The target was a LytTr DNA-binding domain-containing protein from Arcicella, or possibly one domain of it: MNLQPLRPAPFGNFTVKVINLLGKKYLLVPDQAKMRRVLLKDIVRLEGVRNYTLIHLTNGEVMISSRTLKVYDYVLEGADFLRIHKAHLINMKCLHRYEAEGMFAVMQNKDKISISRRKRKDFQDRIAIK

The starting design was a 72-residue minibinder: QKYKLSLSSARMLLKILIDAKRESEEKGDEDEEKEIKKFKRRTVRMIKNIIKNSKEKKEFEEILEKLEKIYQ

Backbone model:
């Protein structure tokens, strides 16, 4: 379902999307009143908090987007990101290790992210192929 | 772990938490309240980390004071 009209505005549409520039993939994200290009490889994970998304970058920056995690889940489909919890979408290229005993994904920035029971098999299948 | 967070983003986090607390109280949802308290603690920790090296220290301190009043 589209939650916004798909009509051009005078200054363009503030739509979240992935773009490819010179062989590099960027996430185009609303940041305040501007769009910001963020390299996919620089995104460690996205975290849903109510109707907002916190985007955790490799340099330690946290961006806050007014779009829901579901929007990013859709937009990043086919990129190497995996939804492992209702509130967590992780970059599989930033995964450091899996802690099976506690069901945590440990990211390269040392964040420990809970893997929900419903997502366990999908996560395990995904890391077995890698 | 080091954080980078703009002043405007910190203000947005404060607003999110204030709104979340109000809505949780209206519903009486204890599980939601627990999650909001965890998010508050994380936000406080982030801002304390940022304050150490910020040229906007006073502004971040004002936000932190308001954050800590949430659920006192």
């Amino acid at each position: 379902m589209n939650l916004q009209p798909l009509r051009p505005a005078p200054f363009g549409n503030f739509t979240v999307k992935v773009i490819n520039l010179l062989g590099k993939k960027y996430l185009l994200v609303p940041d305040q009143a501007k769009m910001r290009r963020v390299l996919l490889k620089d995104i460690v994970r996205l975290e849903g908090v109510r109707n907002y998304t916190l985007i955790h970058l490799t340099n330690g920056e946290v961006m806050i987007s007014s779009r829901t995690l579901k929007v990013y889940d859709y937009v990043l489909e086919g990129a190497d990101f995996l939804r492992i919890h209702k509130a967590h979408l992780i970059n599989m290229k930033c995964l450091h290790r899996y802690e099976a005993e506690g069901m945590f994904a440990v990211m390269q920035n040392k964040d420990k992210i809970s893997i929900s029971r419903r997502k366990r098999k999908d996560f395990q299948d995904r890391i077995a192929i890698k | 772990q080091k954080y980078k967070l703009s002043l405007s983003s910190a203000r947005m986090l404060l607003k999110i938490l204030i709104d979340a607390k109000r809505e949780s109280e209206e519903k009486g949802d204890e599980d939601e309240e627990k999650e909001i308290k965890k998010f508050k603690r994380r936000t406080v920790r982030m801002i304390k980390n940022i304050i150490k090296n910020s040229k906007e220290k006073k502004e971040f301190e004002e936000i932190l004071e308001k954050l800590e009043k949430i659920y006192q």

The site lay mainly on the target's β-strands. The binder's N-terminal loop paired its backbone with target G60 and V62, while helix 1 lay across target Y52 and I64. Helix 2 placed F39 against target V49 and L54, and R42 beside target E47. Binder E23 and E32 both formed salt bridges with target R50.

All structures and outcomes described here were computed, and none was measured in an assay. Each step applied mutations to the baseline, meaning the best design up to that point.

The first step combined K4R, S8G, S9Q and T43A, and ranked worse than the starting design. R4 preserved the backbone pairing and also reached target N59, but Q9 only brushed target I64, against which serine had packed. Glycine at position 8 may also have destabilized helix 1, although the four effects could not be separated.

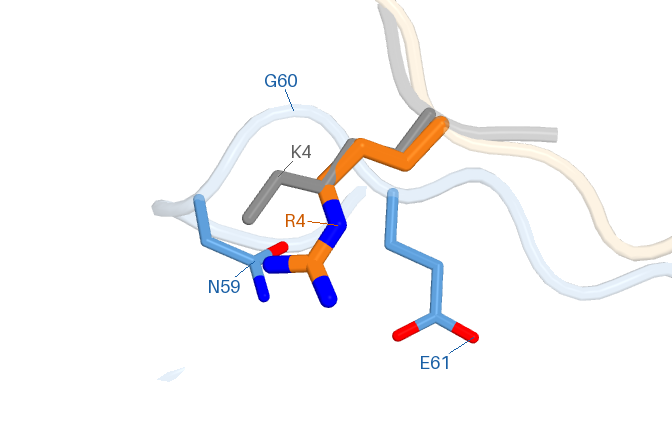
K4R beside target N59, G60 and E61, with the old side chain in gray, the new one in orange and target residues in blue. Throughout, dashed lines are the polar contacts of just the one model drawn; the text follows the consensus of the predictions, so the two can differ.

K2N with L17N ranked better and became the baseline. Position 2 only grazed target G60 before and after, and position 17 made no lasting contact, so their own contacts did not explain the gain. Elsewhere, binder Y3 and M46 settled against target V62, while F39 lost its packing with target L54.

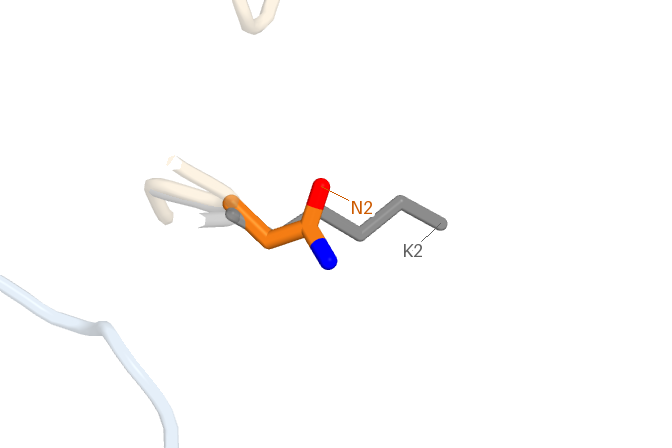
K2N, with no target residue close enough to be drawn.

Y3W, S9R, K15F and E23Q together were predicted to be harmful. R9 formed salt bridges with target D31 and E61, but also approached the positive charge of target R36. Q23 reduced the salt bridge with target R50 to a hydrogen bond, and W3 lay more loosely on target V62 than tyrosine had. These costs may have outweighed the new ion pairs.

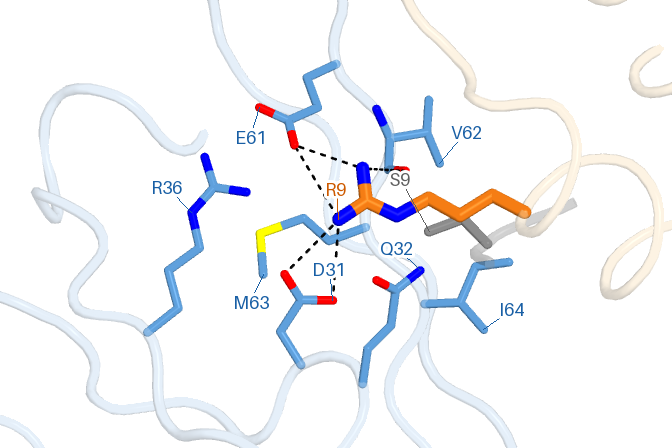
S9R among target D31, R36, E61 and their neighbors.

With N2E, L5W, K15V and F39R, predicted affinity was much lower. R39 formed a salt bridge with target E47 and W5 hydrogen-bonded to the backbone of target V62, but the binder shifted, and K4 lost its backbone bond to target G60. A charge beside nonpolar target V49, or added bulk in the loop, may have suited the original pose poorly.

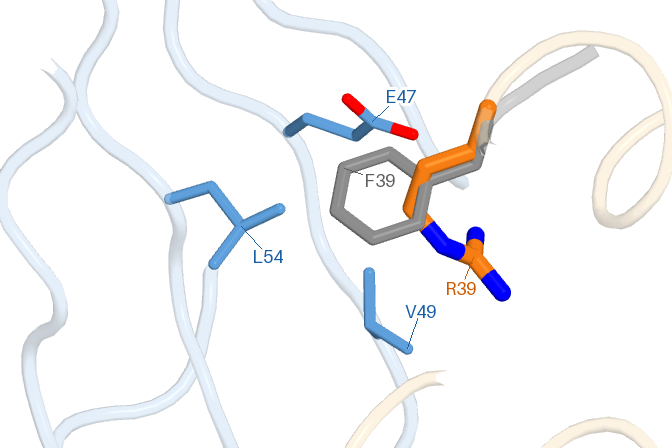
F39R near target E47, V49 and L54, with the old binder laid onto the new pose.

The combination of K4E, S9T, D19E and R42F ranked far worse. T9 and E19 gained hydrogen bonds to target Q32 and Y52, respectively, but the pose moved and position 4 lost its backbone pairing, perhaps because target E61 repelled the new glutamate. F42 exchanged the salt bridge with target E47 for packing against target L54 and H56.

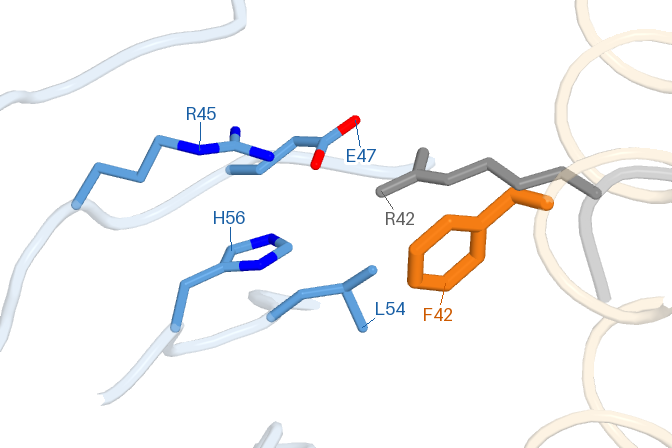
R42F with target R45, E47, L54 and H56.

The predicted effect of K4I, S8R, K15V and D19W was negative. I4 retained the backbone pairing, which therefore did not require lysine. R8 traded a hydrogen bond with target Q32 for a salt bridge with target D31, while positions 15 and 19 lost their faint contact with target Y52. No single change clearly accounted for the result.

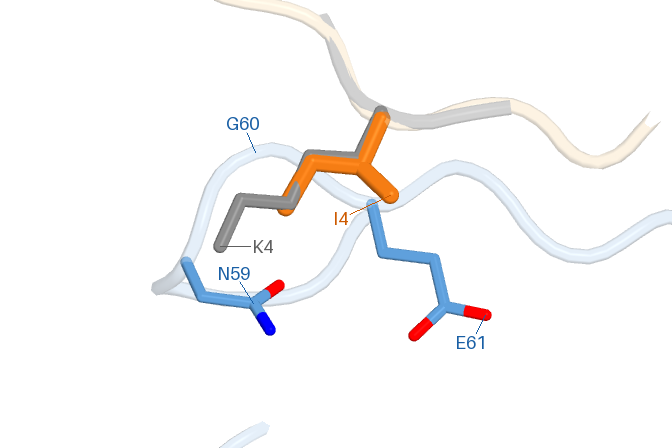
K4I beside target N59, G60 and E61.

L5F, S8T, L13F and E23I ranked far worse, and the binder could no longer be placed reliably. In the baseline, L13 had rested on target I64 and E23 had paired with target R50. Isoleucine could not supply that charge, and the larger phenylalanines may have crowded the interface.

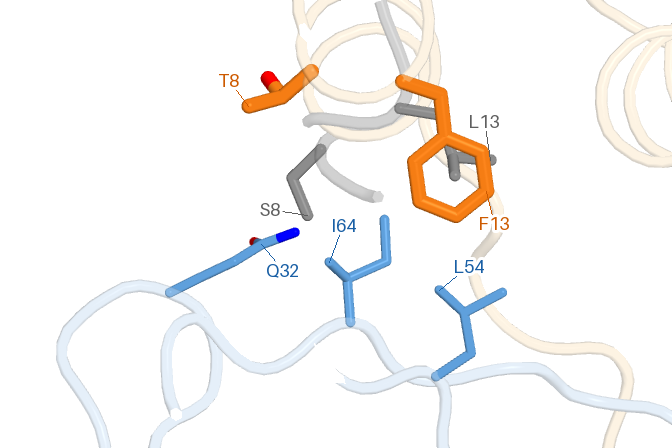
L13F and S8T with target Q32, L54 and I64.

N2V, L13F, I16P and E32R were predicted to be strongly harmful, leaving no dependable model of the complex. Proline, which lacks a backbone amide hydrogen, probably disturbed helix 1 where I16 had met target Y52. E32R also turned a partner of target R50 into a like charge. L13F had now appeared in two large losses, though never alone.

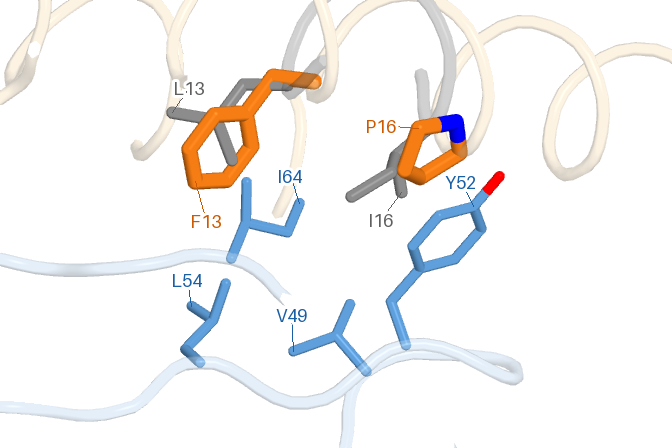
I16P and L13F with target V49, Y52, L54 and I64.

When K4R and S9Q were applied as a pair, predicted affinity was higher, and both were carried forward. Q9 hydrogen-bonded to target E61 and the backbone of target V62, plausibly because glutamine reaches farther than serine. R4 extended its packing to target N59 and kept the backbone bond to target G60, though not that to V62. Binder K15 gained a hydrogen bond to target Y52, and F39 returned to target L54. The loss in the first step thus seemed to reflect S8G, T43A or the different background.

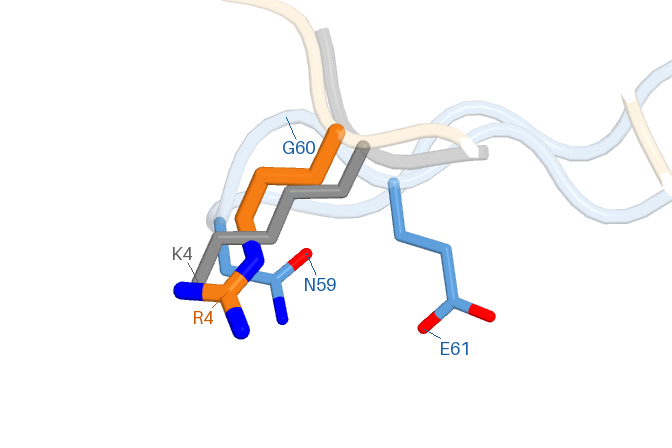
K4R against target N59, G60 and E61.

Y3A with E32V ranked far worse than this new baseline. Alanine removed the aromatic ring that had covered target V62, and valine abolished a salt bridge with target R50. Each was a plausible cause, one removing nonpolar burial and the other a complementary charge, but their shares were unresolved.

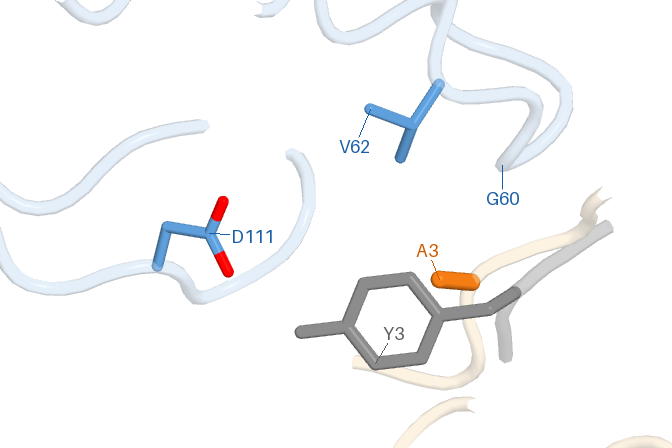
Y3A near target G60, V62 and D111.

For Q1T, L5Y, D19L and R42H, the predicted effect was strongly negative, and the binder's position became uncertain. L5 had fitted against target V62, where tyrosine may have been too large. Histidine, shorter than arginine and mostly uncharged, was unlikely to sustain the salt bridge from position 42 to target E47.

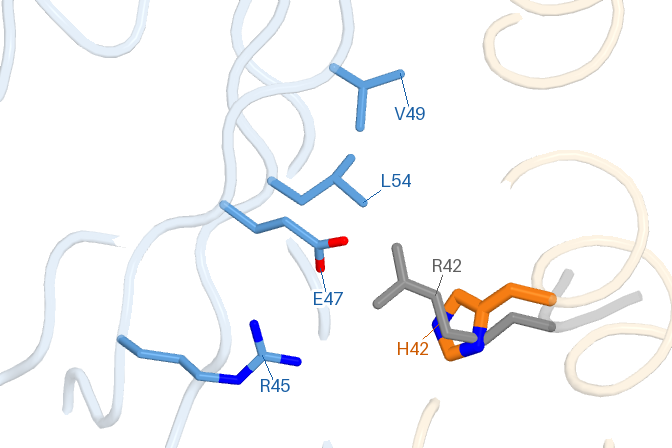
R42H with target R45, E47, V49 and L54.

Predicted affinity was much lower after N2L, R4Y, L5S and A20M. M20 still lay against target R50, but the N-terminal loop lost its hold. Y4 left target N59, G60 and E61, and neither S5 nor the unchanged Y3 packed against target V62. Release of this loop was the likeliest explanation.

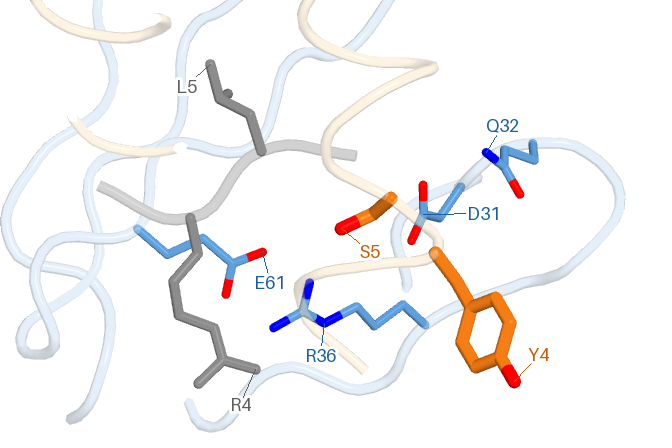
R4Y and L5S near target D31, Q32, R36 and E61, with the old binder laid onto the new pose.

A step comprising Q1H, Y3H, R4N and R42H ranked far worse and yielded no trustworthy pose. It shortened the side chains that had covered target V62 and N59 to E61, and removed the arginine paired with target E47. The loop and helix 2 may therefore have lost their attachments together.

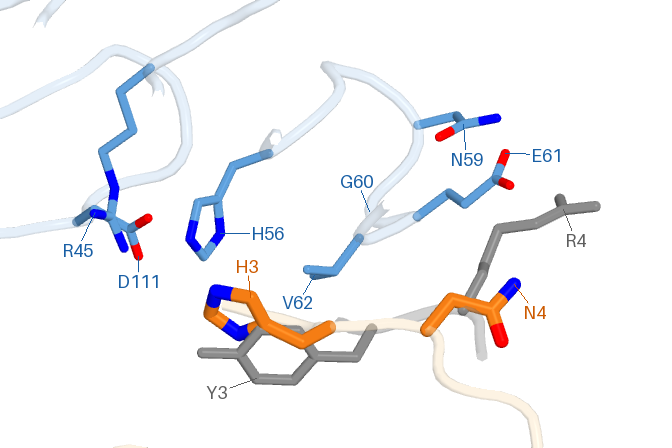
R4N and Y3H with target N59, G60, E61, V62 and nearby residues.

I16F and A20H were predicted to be very harmful, with no well-defined complex to inspect. One helical turn apart, I16 and A20 had sat against target Y52 and R50, respectively. Rings at both positions may have kept helix 1 from approaching closely enough.

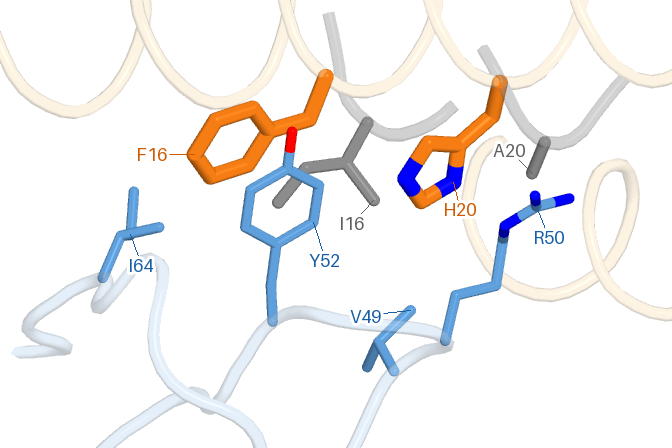
I16F and A20H with target V49, R50, Y52 and I64.

The design bearing N2D, R4Q, I16T and D19H ranked far worse, and its placement was unresolved. Threonine offered target Y52 less nonpolar surface than isoleucine had. The loop also became more negative near target E61, which may have added to the loss.

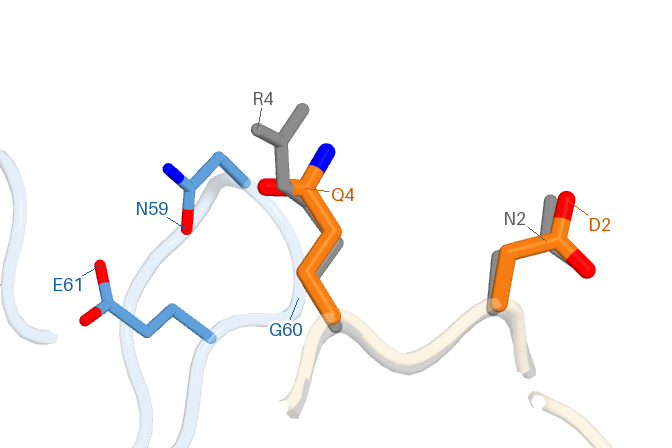
R4Q and N2D beside target N59, G60 and E61.

D19E, I36M, V44I and I70V had a positive predicted effect, and all four entered the baseline. Longer than aspartate by one methylene group, E19 hydrogen-bonded to target Y52 and lay against it. M36 packed against target V49 and R50, where isoleucine had only skimmed R50. Positions 44 and 70 made no lasting target contact, so the gain probably came from positions 19 or 36, though neither was isolated. It occurred despite the loss of the bonds from binder K15 to target Y52 and from binder E32 to target R50.

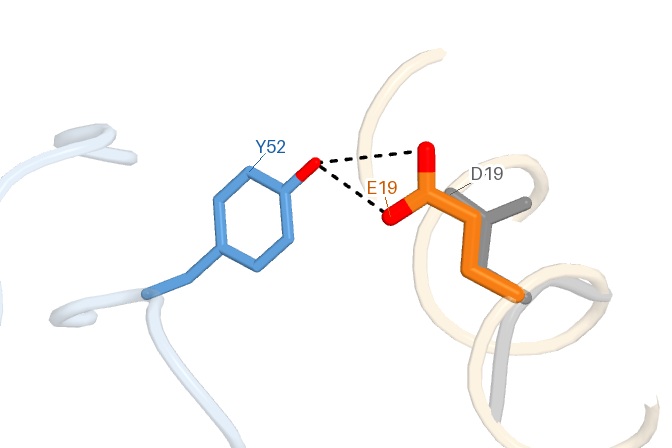
D19E beside target Y52.

S8G with E56L was predicted to be harmless but offered no clear gain, so the baseline stood. Glycine gave up the hydrogen bond to target Q32, and binder position 56 remained outside the interface. That bond appeared dispensable here, making S8G a less likely cause of the loss in the first step.

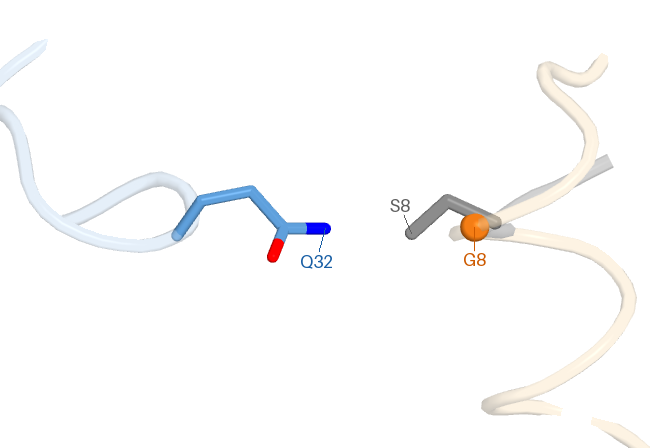
S8G beside target Q32.

The best design carried K2N, K4R, S9Q, L17N, D19E, I36M, V44I and I70V, had a confidently predicted interface, and ranked far better than the start: QNYRLSLSQARMLLKINIEAKRESEEKGDEDEEKEMKKFKRRTIRMIKNIIKNSKEKKEFEEILEKLEKVYQ

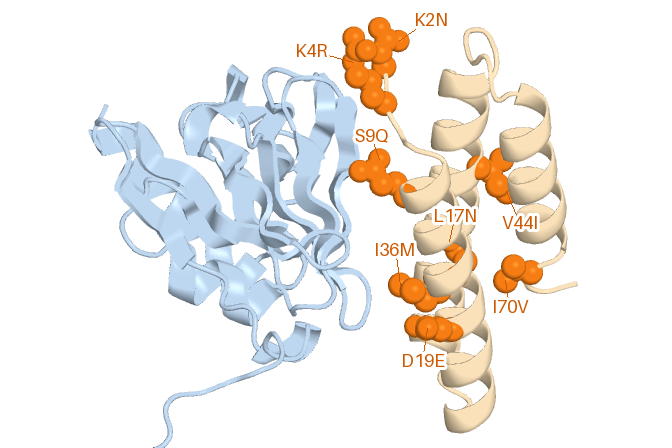
The final complex, with the target in pale blue, the binder in pale orange and side chains that differ from the start as orange spheres.

Taken together, the predictions favored a binder whose N-terminal loop stayed against target N59 to V62. In the best design, R4 supplied packing and a backbone bond to target G60, L5 covered target V62, and Q9 added neutral hydrogen bonds from helix 1. They also favored nonpolar side chains over the strands: M12, L13 and I16 on target Y52, L54 and I64, and M36, F39 and M46 on target V49, L54 and V62. Long polar side chains completed the interface, with E19 meeting target Y52, E23 meeting target R50 and R42 meeting target E47.

Because mutations always came in groups, the cautions about individual positions remained inferences. The predictions disfavored designs that replaced binder Y3, put aromatic bulk at positions 5 or 13, replaced I16 with proline, threonine or phenylalanine, charged position 39, or removed the charges of E23 and R42. Replacing E32 also accompanied large losses, although the best design no longer used its salt bridge. Within the interface, the predictions favored modestly longer, flexible side chains that reached nearby partners and left the loop in place.